# Nanobody variants against a bacterial DUF4160 domain-containing protein

Target, a DUF4160 domain-containing protein: MPTILKKGGYRFLFYSNEGFEPCHIHVIGQGGEAKFWIPSCQLVWSYNLNANQLKQILGIIKGNKQFFKEKWDEYFHRRTN

Starting nanobody binder, numbered sequentially along the chain: QVQLQESGGGLVQPGGSLRLSCAASGSSSGNYEIGWYRQAPGKQREPVAISYTEYTNTYAEPVKGRFTISRDNAQNKVYLQMNSLKPEDTAVYYCWLRRFFGGPGSWGQGTQVTVSS

Folding the sequences together gives this model.
Amino acid sequence: MPTILKKGGYRFLFYSNEGFEPCHIHVIGQGGEAKFWIPSCQLVWSYNLNANQLKQILGIIKGNKQFFKEKWDEYFHRRTN
Amino acid sequence: QVQLQESGGGLVQPGGSLRLSCAASGSSSGNYEIGWYRQAPGKQREPVAISYTEYTNTYAEPVKGRFTISRDNAQNKVYLQMNSLKPEDTAVYYCWLRRFFGGPGSWGQGTQVTVSS
Repeated sequence: MPTILKKGGYRFLFYSNEGFEPCHIHVIGQGGEAKFWIPSCQLVWSYNLNANQLKQILGIIKGNKQFFKEKWDEYFHRRTN
Repeated sequence: QVQLQESGGGLVQPGGSLRLSCAASGSSSGNYEIGWYRQAPGKQREPVAISYTEYTNTYAEPVKGRFTISRDNAQNKVYLQMNSLKPEDTAVYYCWLRRFFGGPGSWGQGTQVTVSS
């Protein structure tokens, strides 16, 4: 639930109950949502986002993937073991 | 307002198999993540298997190769096929569903799985 980054009209966040899942990031904005694996930046799913919006989101994620990984490890620290 | 109902639990010998079902109702949308968590006595609830899409799933390391999650989107059901069961798999198994657009998701009531000789 904490917002990890705001950029490009999007919020990038984790949900609190995502346990042992592989590292990922949720993106919310422009009336849509998407989920991407980190660090691969592979799209898991999207809802109500067009191709141009997803391209913009992917660019932001690629530029910030190490930051997201570090925040994931900090937030879920039992996954770094 | 999704309601989840688990079934298929029971007592089984080591090496045996069970198939758990989870029926989701109260919504017509198929845009959700759904999966199975388990909780053994005195332990925290832990993820077992999660279906993100009909093609993308993850498994907890102790169950890889033994458990298979599958979806039936036409019936709004998810299944967990559990093979080669071990005493360590003994737990209450909970169905969990999260719709797109976030939120904490919904939990089922749980079904007991007991693996004992």

All structures and binding outcomes described here are computational estimates, and none has been measured.

## 1. Positions 33 and 100

The first variant changes the binder's E to F at position 33 in CDR1 and F to A at position 100 in CDR3. It is disfavored by the calculation relative to the starting design, which remains the current lead. Neither sequence is placed reliably on the target, so contacts cannot explain the difference.

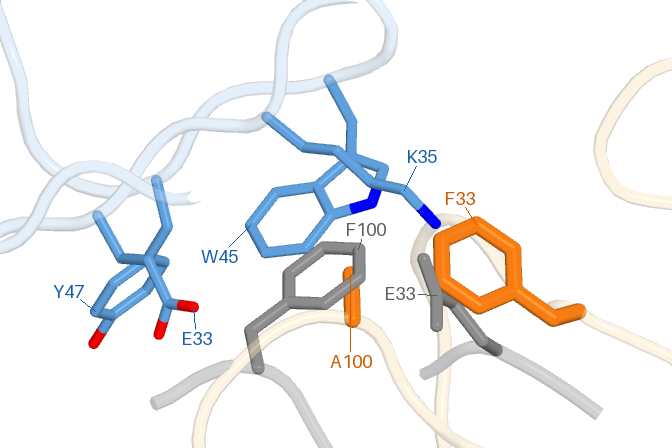
E to F at position 33 and F to A at position 100, with old side chains gray, new ones orange, and target E33, K35, W45 and Y47 blue. Only one of the repeated predictions is pictured each time, with dashes for its possible hydrogen bonds; the text counts only contacts that most of the models share.

## 2. Position 53

Mutating T to D at position 53 in CDR2 gives a poorer predicted binder. The mutation adds a negative charge, but with the binding mode still unresolved, no target residue can be linked to the decline.

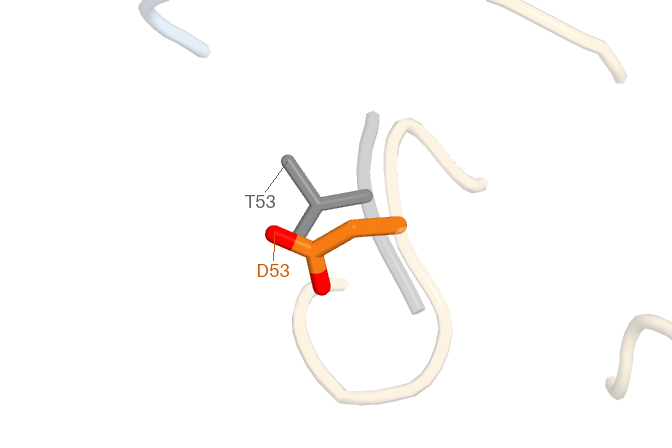
T to D at position 53, with the old binder overlaid on the new pose and no target residue near enough to draw.

## 3. Position 102

G to E at position 102 in CDR3 leaves predicted binding essentially unchanged. Exchanging a flexible residue for an acidic one yields no dependable pose, and the starting design stays in place.

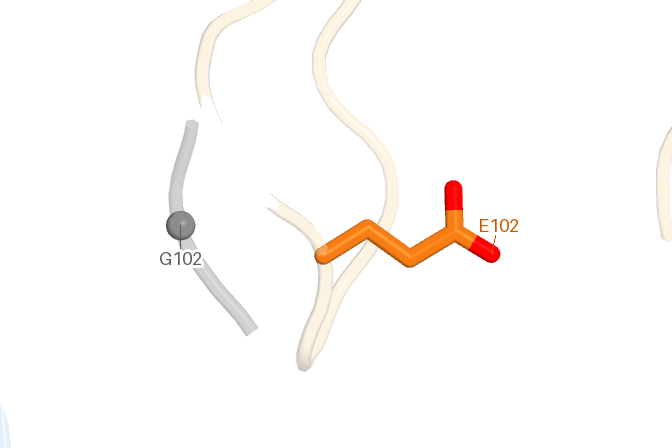
G to E at position 102, with the old binder overlaid on the new pose and no target residue within drawing range.

## 4. Positions 53, 101, 102 and 103

This variant combines T to L at position 53, F to I at position 101, G to I at position 102 and G to V at position 103. The calculation rates it level with the current lead, and it is not kept. Contacts do emerge: I101 rests against target L13, Y15, H26 and I28, while L53 and I102 graze target V44 and E33, respectively. V103 finds no lasting partner.

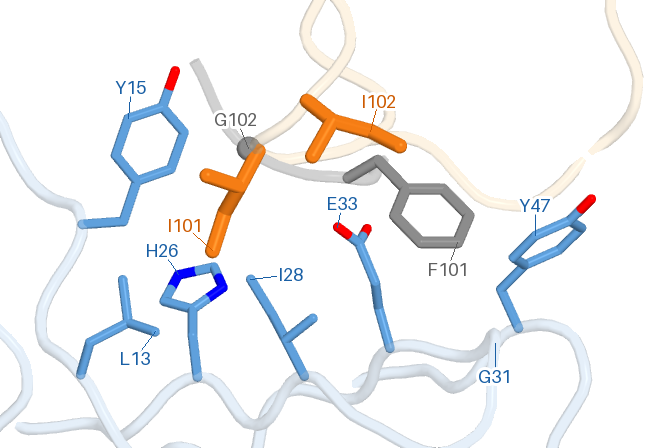
F to I at position 101 and G to I at position 102, with target L13, Y15, H26, I28 and E33.

## 5. Position 56

With T to I at position 56 in CDR2, the nanobody is expected to be a much stronger binder and becomes the current lead. Where its predecessor has no settled pose, this variant packs I56 against V44 on a target strand. Both residues branch at the β-carbon, but isoleucine is larger and lacks the hydroxyl, which probably suits a nonpolar partner.

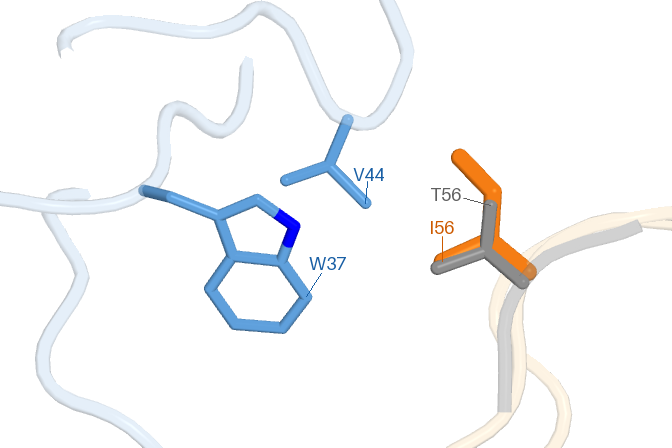
T to I at position 56, beside target W37 and V44.

## 6. Positions 52, 98, 101 and 102

Y to S at position 52, R to K at position 98, F to I at position 101 and G to D at position 102 are together predicted to diminish binding sharply. In the current lead, CDR2 residue Y52 hydrogen-bonds to target E21 and packs against K35, W37 and V44. In CDR3, R98 hydrogen-bonds to target Y15 and forms a salt bridge with target E33.

The variant has no reliable pose. Serine offers little packing surface, and lysine keeps arginine's charge without its broad hydrogen-bonding group, but the causes cannot be separated.

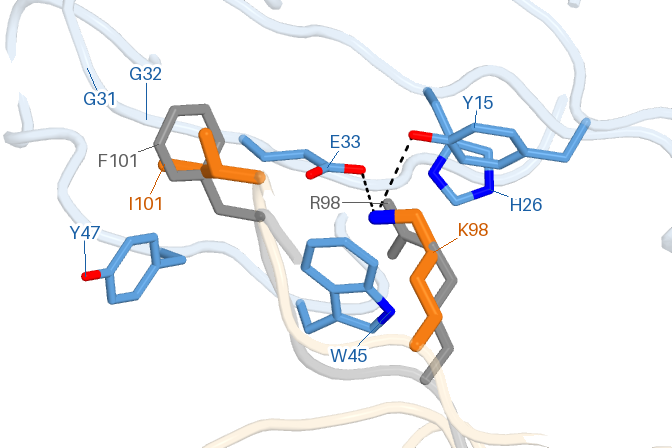
F to I at position 101 and R to K at position 98, with target Y15, H26, E33 and Y47.

## 7. Position 31

The calculation strongly disfavors N to M at position 31 in CDR1. Binder N31 only brushes target Y47, M31 makes no persistent contact, and binder F101 loses its packing against target G31. These small changes do not account for so large a decline.

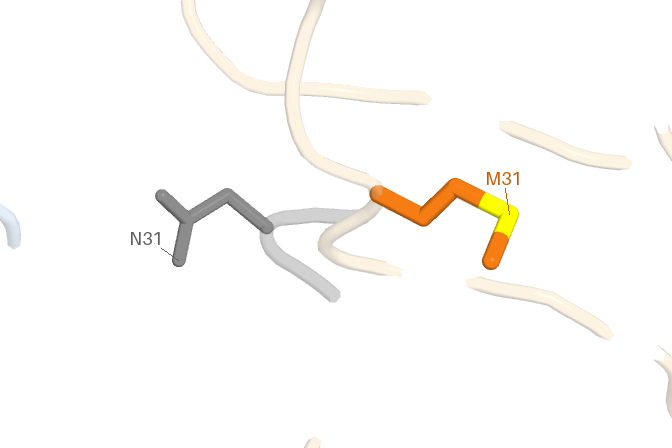
N to M at position 31, with the old binder overlaid on the new pose and no target residue close enough to show.

## 8. Position 100

F to Y at position 100 produces a better predicted binder and is carried forward. Both rings pack against target W45 and Y47. Tyrosine preserves this aromatic pairing and adds a hydroxyl that may suit a partly exposed site, although no new hydrogen bond appears to explain the gain.

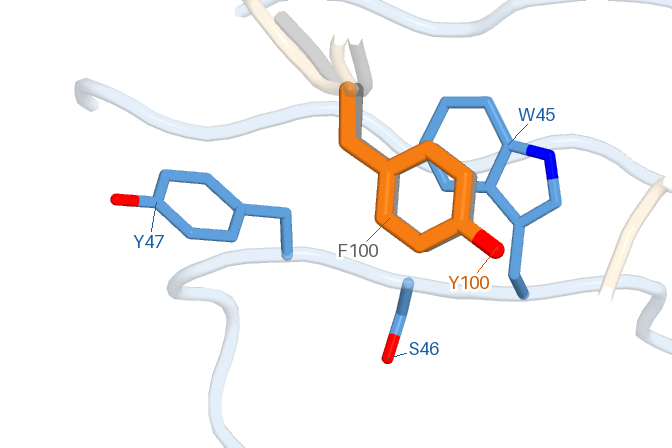
F to Y at position 100, beside target W45, S46 and Y47.

## 9. Positions 52 and 101

Pairing Y to L at position 52 with F to G at position 101 is predicted to boost binding, and the variant becomes the current lead. L52 keeps the packing against target W37 and V44 but gives up K35 and the hydrogen bond to E21. G101 sheds the ring's contacts, including target I28 and Y47, yet retains a backbone hydrogen bond to target E33.

Elsewhere, binder I50 and T58 gain packing against target F20, and binder T53 against V44. Smaller side chains may let CDR2 settle onto these nonpolar residues, though neither mutation can be credited alone.

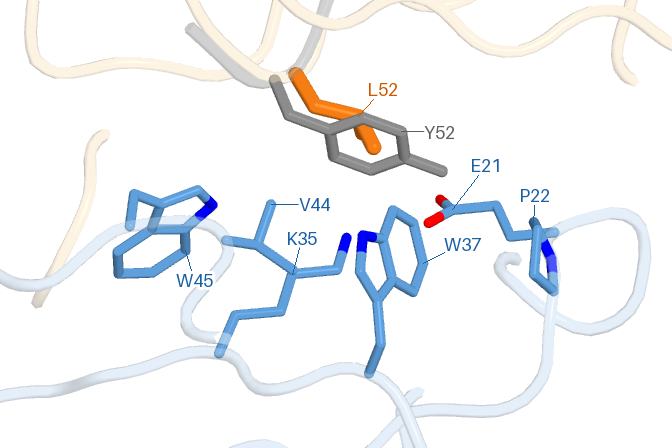
Y to L at position 52, with target E21, K35, W37 and V44.

## 10. Position 101

A variant with G to L at position 101 is expected to be a weaker binder. L101 keeps the backbone hydrogen bond and adds packing against target G32, E33 and Y47, while binder T53 loses its contact with target V44. Bulk here may shift the rest of the interface, so extra local contact need not help.

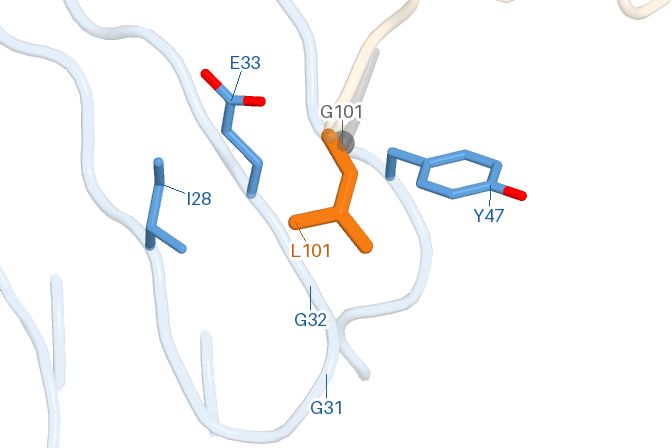
G to L at position 101, with target G32, E33 and Y47.

## 11. Positions 31, 56, 59 and 100

The mutations here are N to Y at position 31, I to T at position 56, Y to K at position 59 and Y to R at position 100. The result is a far poorer predicted binder, without a dependable pose. Binder N31 and Y59 contact the target only marginally, whereas I56 packs against target V44 and Y100 against W45 and Y47. Undoing these two earlier gains is a plausible cause.

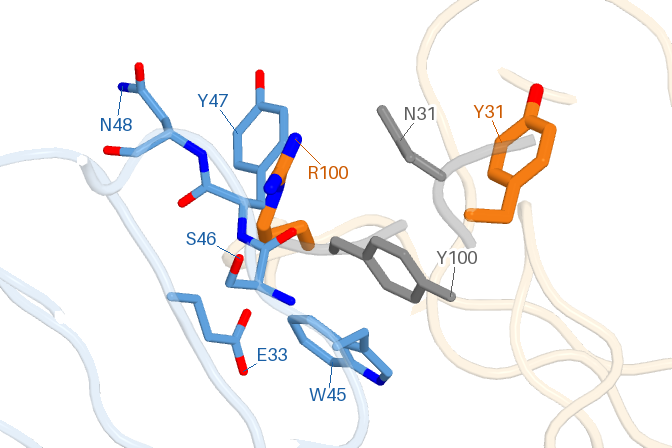
Y to R at position 100 and N to Y at position 31, overlaid on the earlier pose near target W45, S46 and Y47.

## 12. Positions 31, 53, 59 and 98

Combining N to R at position 31, T to V at position 53, Y to D at position 59 and R to Y at position 98 is heavily disfavored by the calculation. The pose becomes uncertain. Valine is close in shape to T53, which lies against target V44 and W45, but tyrosine cannot reproduce R98's salt bridge to target E33. That loss may matter, as may the new charges at positions 31 and 59.

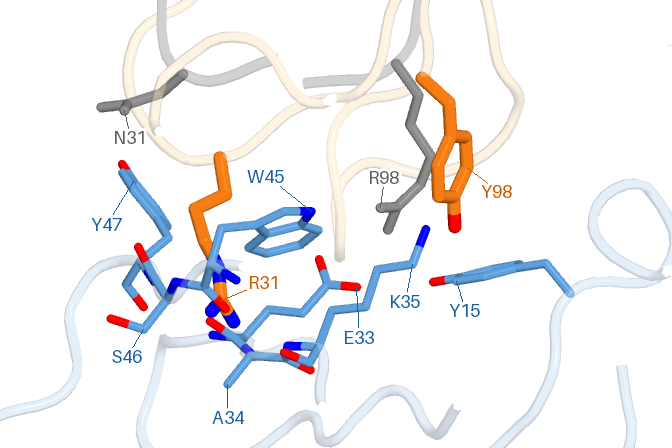
R to Y at position 98 and N to R at position 31, overlaid on the earlier pose near target Y15, E33 and Y47.

## 13. Positions 33 and 96

Predicted binding falls steeply with E to P at position 33 and W to Y at position 96. No reliable pose remains. In the current lead, binder W96 just reaches target N17, while binder E33 forms a salt bridge with target K35 and a hydrogen bond to W45, despite the like charges of target E18 and E21 nearby. Proline removes the carboxylate and constrains the backbone, making it the likelier cause.

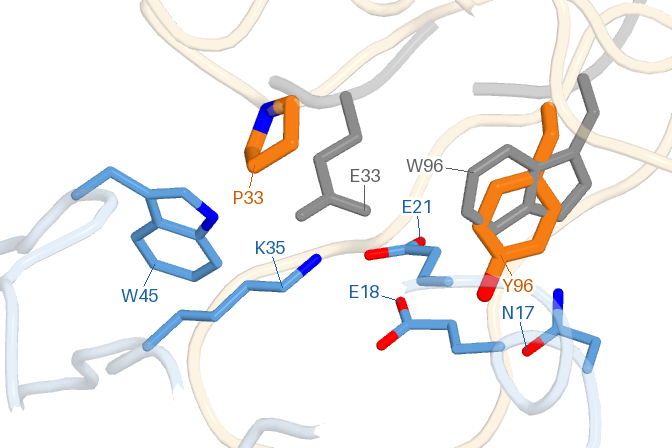
E to P at position 33 and W to Y at position 96, with target N17, E18, E21, K35 and W45.

## 14. Positions 98 and 100

R to G at position 98 together with Y to P at position 100 is expected to give a much weaker binder. The variant has no settled placement. It lacks both the arginine that links target Y15 and E33 and the ring that covers target W45 and Y47, and glycine and proline may also reshape CDR3.

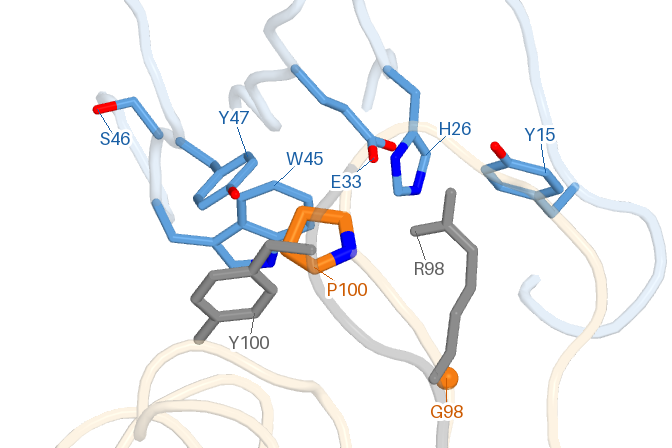
Y to P at position 100 and R to G at position 98, overlaid on the earlier pose near target Y15, E33, W45 and Y47.

## 15. Positions 58, 102, 103 and 104

This variant carries T to V at position 58, G to R at position 102, G to T at position 103 and P to D at position 104. It is favored by the calculation and becomes the current lead. Like threonine, V58 packs against F20 and E21 in a target loop, but its wholly nonpolar side chain may suit F20 better. T103 gains packing against target M1, R102 only skims target Y15 and E33, and D104 has no consistent partner. The source of the gain is unresolved.

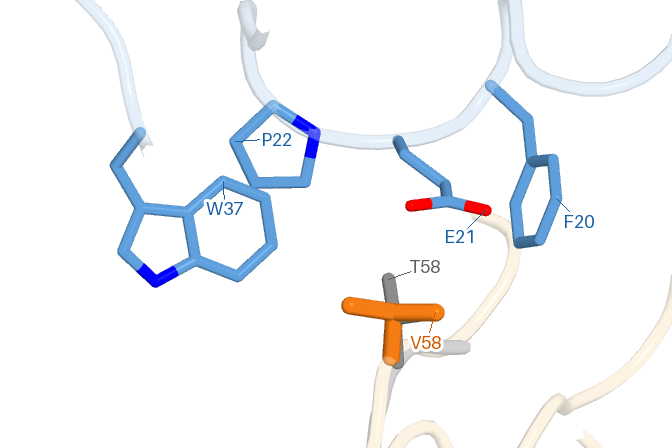
T to V at position 58, with target F20, E21, P22 and W37.

## 16. Positions 33 and 103

E to W at position 33 with T to I at position 103 is predicted to diminish binding greatly. The model no longer places the binder with confidence. Isoleucine could plausibly pack against target M1 as threonine does, whereas tryptophan is bulky and cannot form a salt bridge with target K35. Position 33 is therefore the more probable cause.

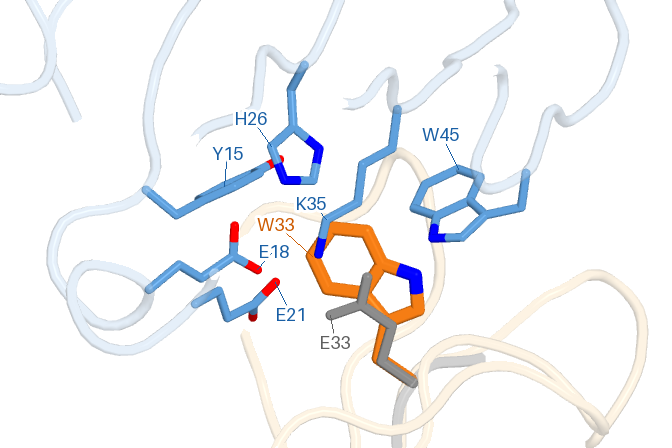
E to W at position 33, overlaid on the earlier pose near target E18, E21, K35 and W45.

## 17. Positions 58 and 100

Changing V to T at position 58 and Y to H at position 100 yields a poorer predicted binder. T58 keeps the same partners, but the smaller H100 packs against target W45 without reaching Y47. Binder E33 also loses its packing against W45, and a new salt bridge from binder R98 to target E18 apparently does not compensate. Reduced aromatic coverage, the restored hydroxyl at position 58, or both could be responsible.

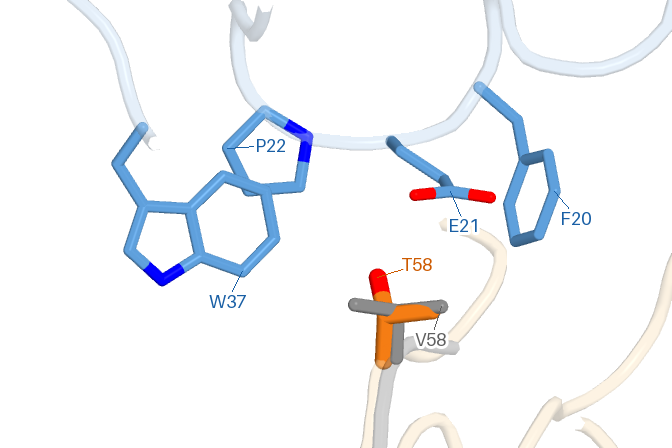
V to T at position 58, beside target F20, E21, P22 and W37.

## 18. Positions 102 and 103

The calculation is indifferent to R to H at position 102 with T to V at position 103, so the current lead stands. H102 skims target Y15 and E33 as arginine does, and V103 lightly touches target M1 and Y15. Both positions appear peripheral, and arginine's charge seems dispensable here.

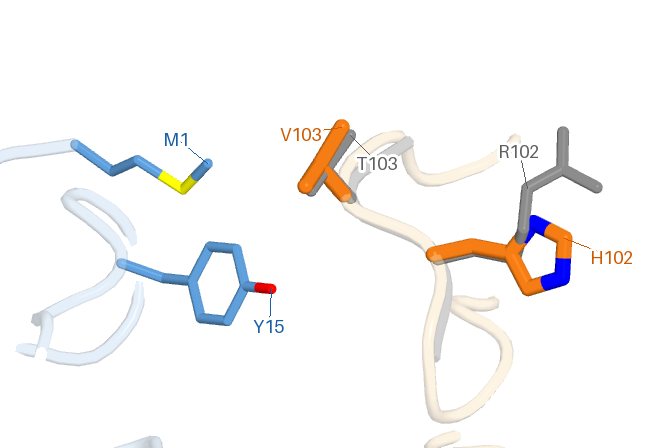
T to V at position 103 and R to H at position 102, with target M1 and Y15.

## 19. Position 103

T to Y at position 103 makes little difference to predicted binding and is not retained. The ring keeps the packing against target M1 and extends it to Y15, suggesting that this position has room for bulk but gains little from it.

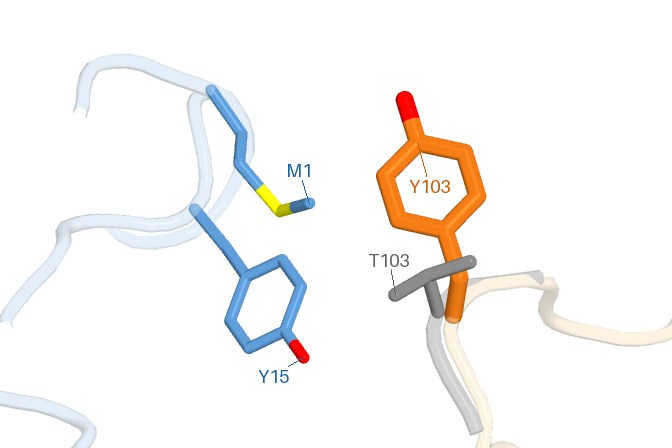
T to Y at position 103, beside target M1 and Y15.

## The final design

Variant 15 is the best design overall, a far better predicted binder than the start, with a confidently modelled interface. It accumulates L52, I56 and V58 in CDR2 and Y100, G101, R102, T103 and D104 in CDR3.

Final sequence: QVQLQESGGGLVQPGGSLRLSCAASGSSSGNYEIGWYRQAPGKQREPVAISLTEYINVYAEPVKGRFTISRDNAQNKVYLQMNSLKPEDTAVYYCWLRRYGRTDGSWGQGTQVTVSS

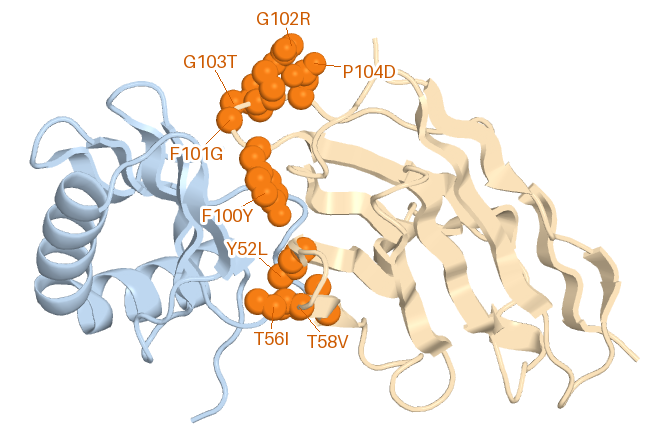
The final complex, with the target pale blue, the binder pale orange and side chains that differ from the start as orange spheres.

## What the target wants from a binder

The predictions favor aliphatic CDR2 side chains against the target's nonpolar surface. The clearest case is isoleucine at position 56 on target V44. Binder L52 covers target W37 and V44, while I50, V58 and framework P47 meet target F20. In CDR3, the calculation prefers tyrosine at position 100 across target W45 and Y47, and glycine over leucine at position 101, whose backbone hydrogen-bonds to target E33.

Complementary charges accompany this packing: binder E33 pairs with target K35, and binder R98 with target E33 and, through a hydrogen bond, Y15. Framework Y37 adds a hydrogen bond to target N17. Every variant replacing binder E33 or R98 is disfavored, although each also carries other mutations.

The predictions argue against removing those charges, returning position 56 to threonine, replacing the large ring at position 100, or placing methionine at position 31. Positions 102 and 103 accept several side chains, but extra contact there brings no clear predicted gain.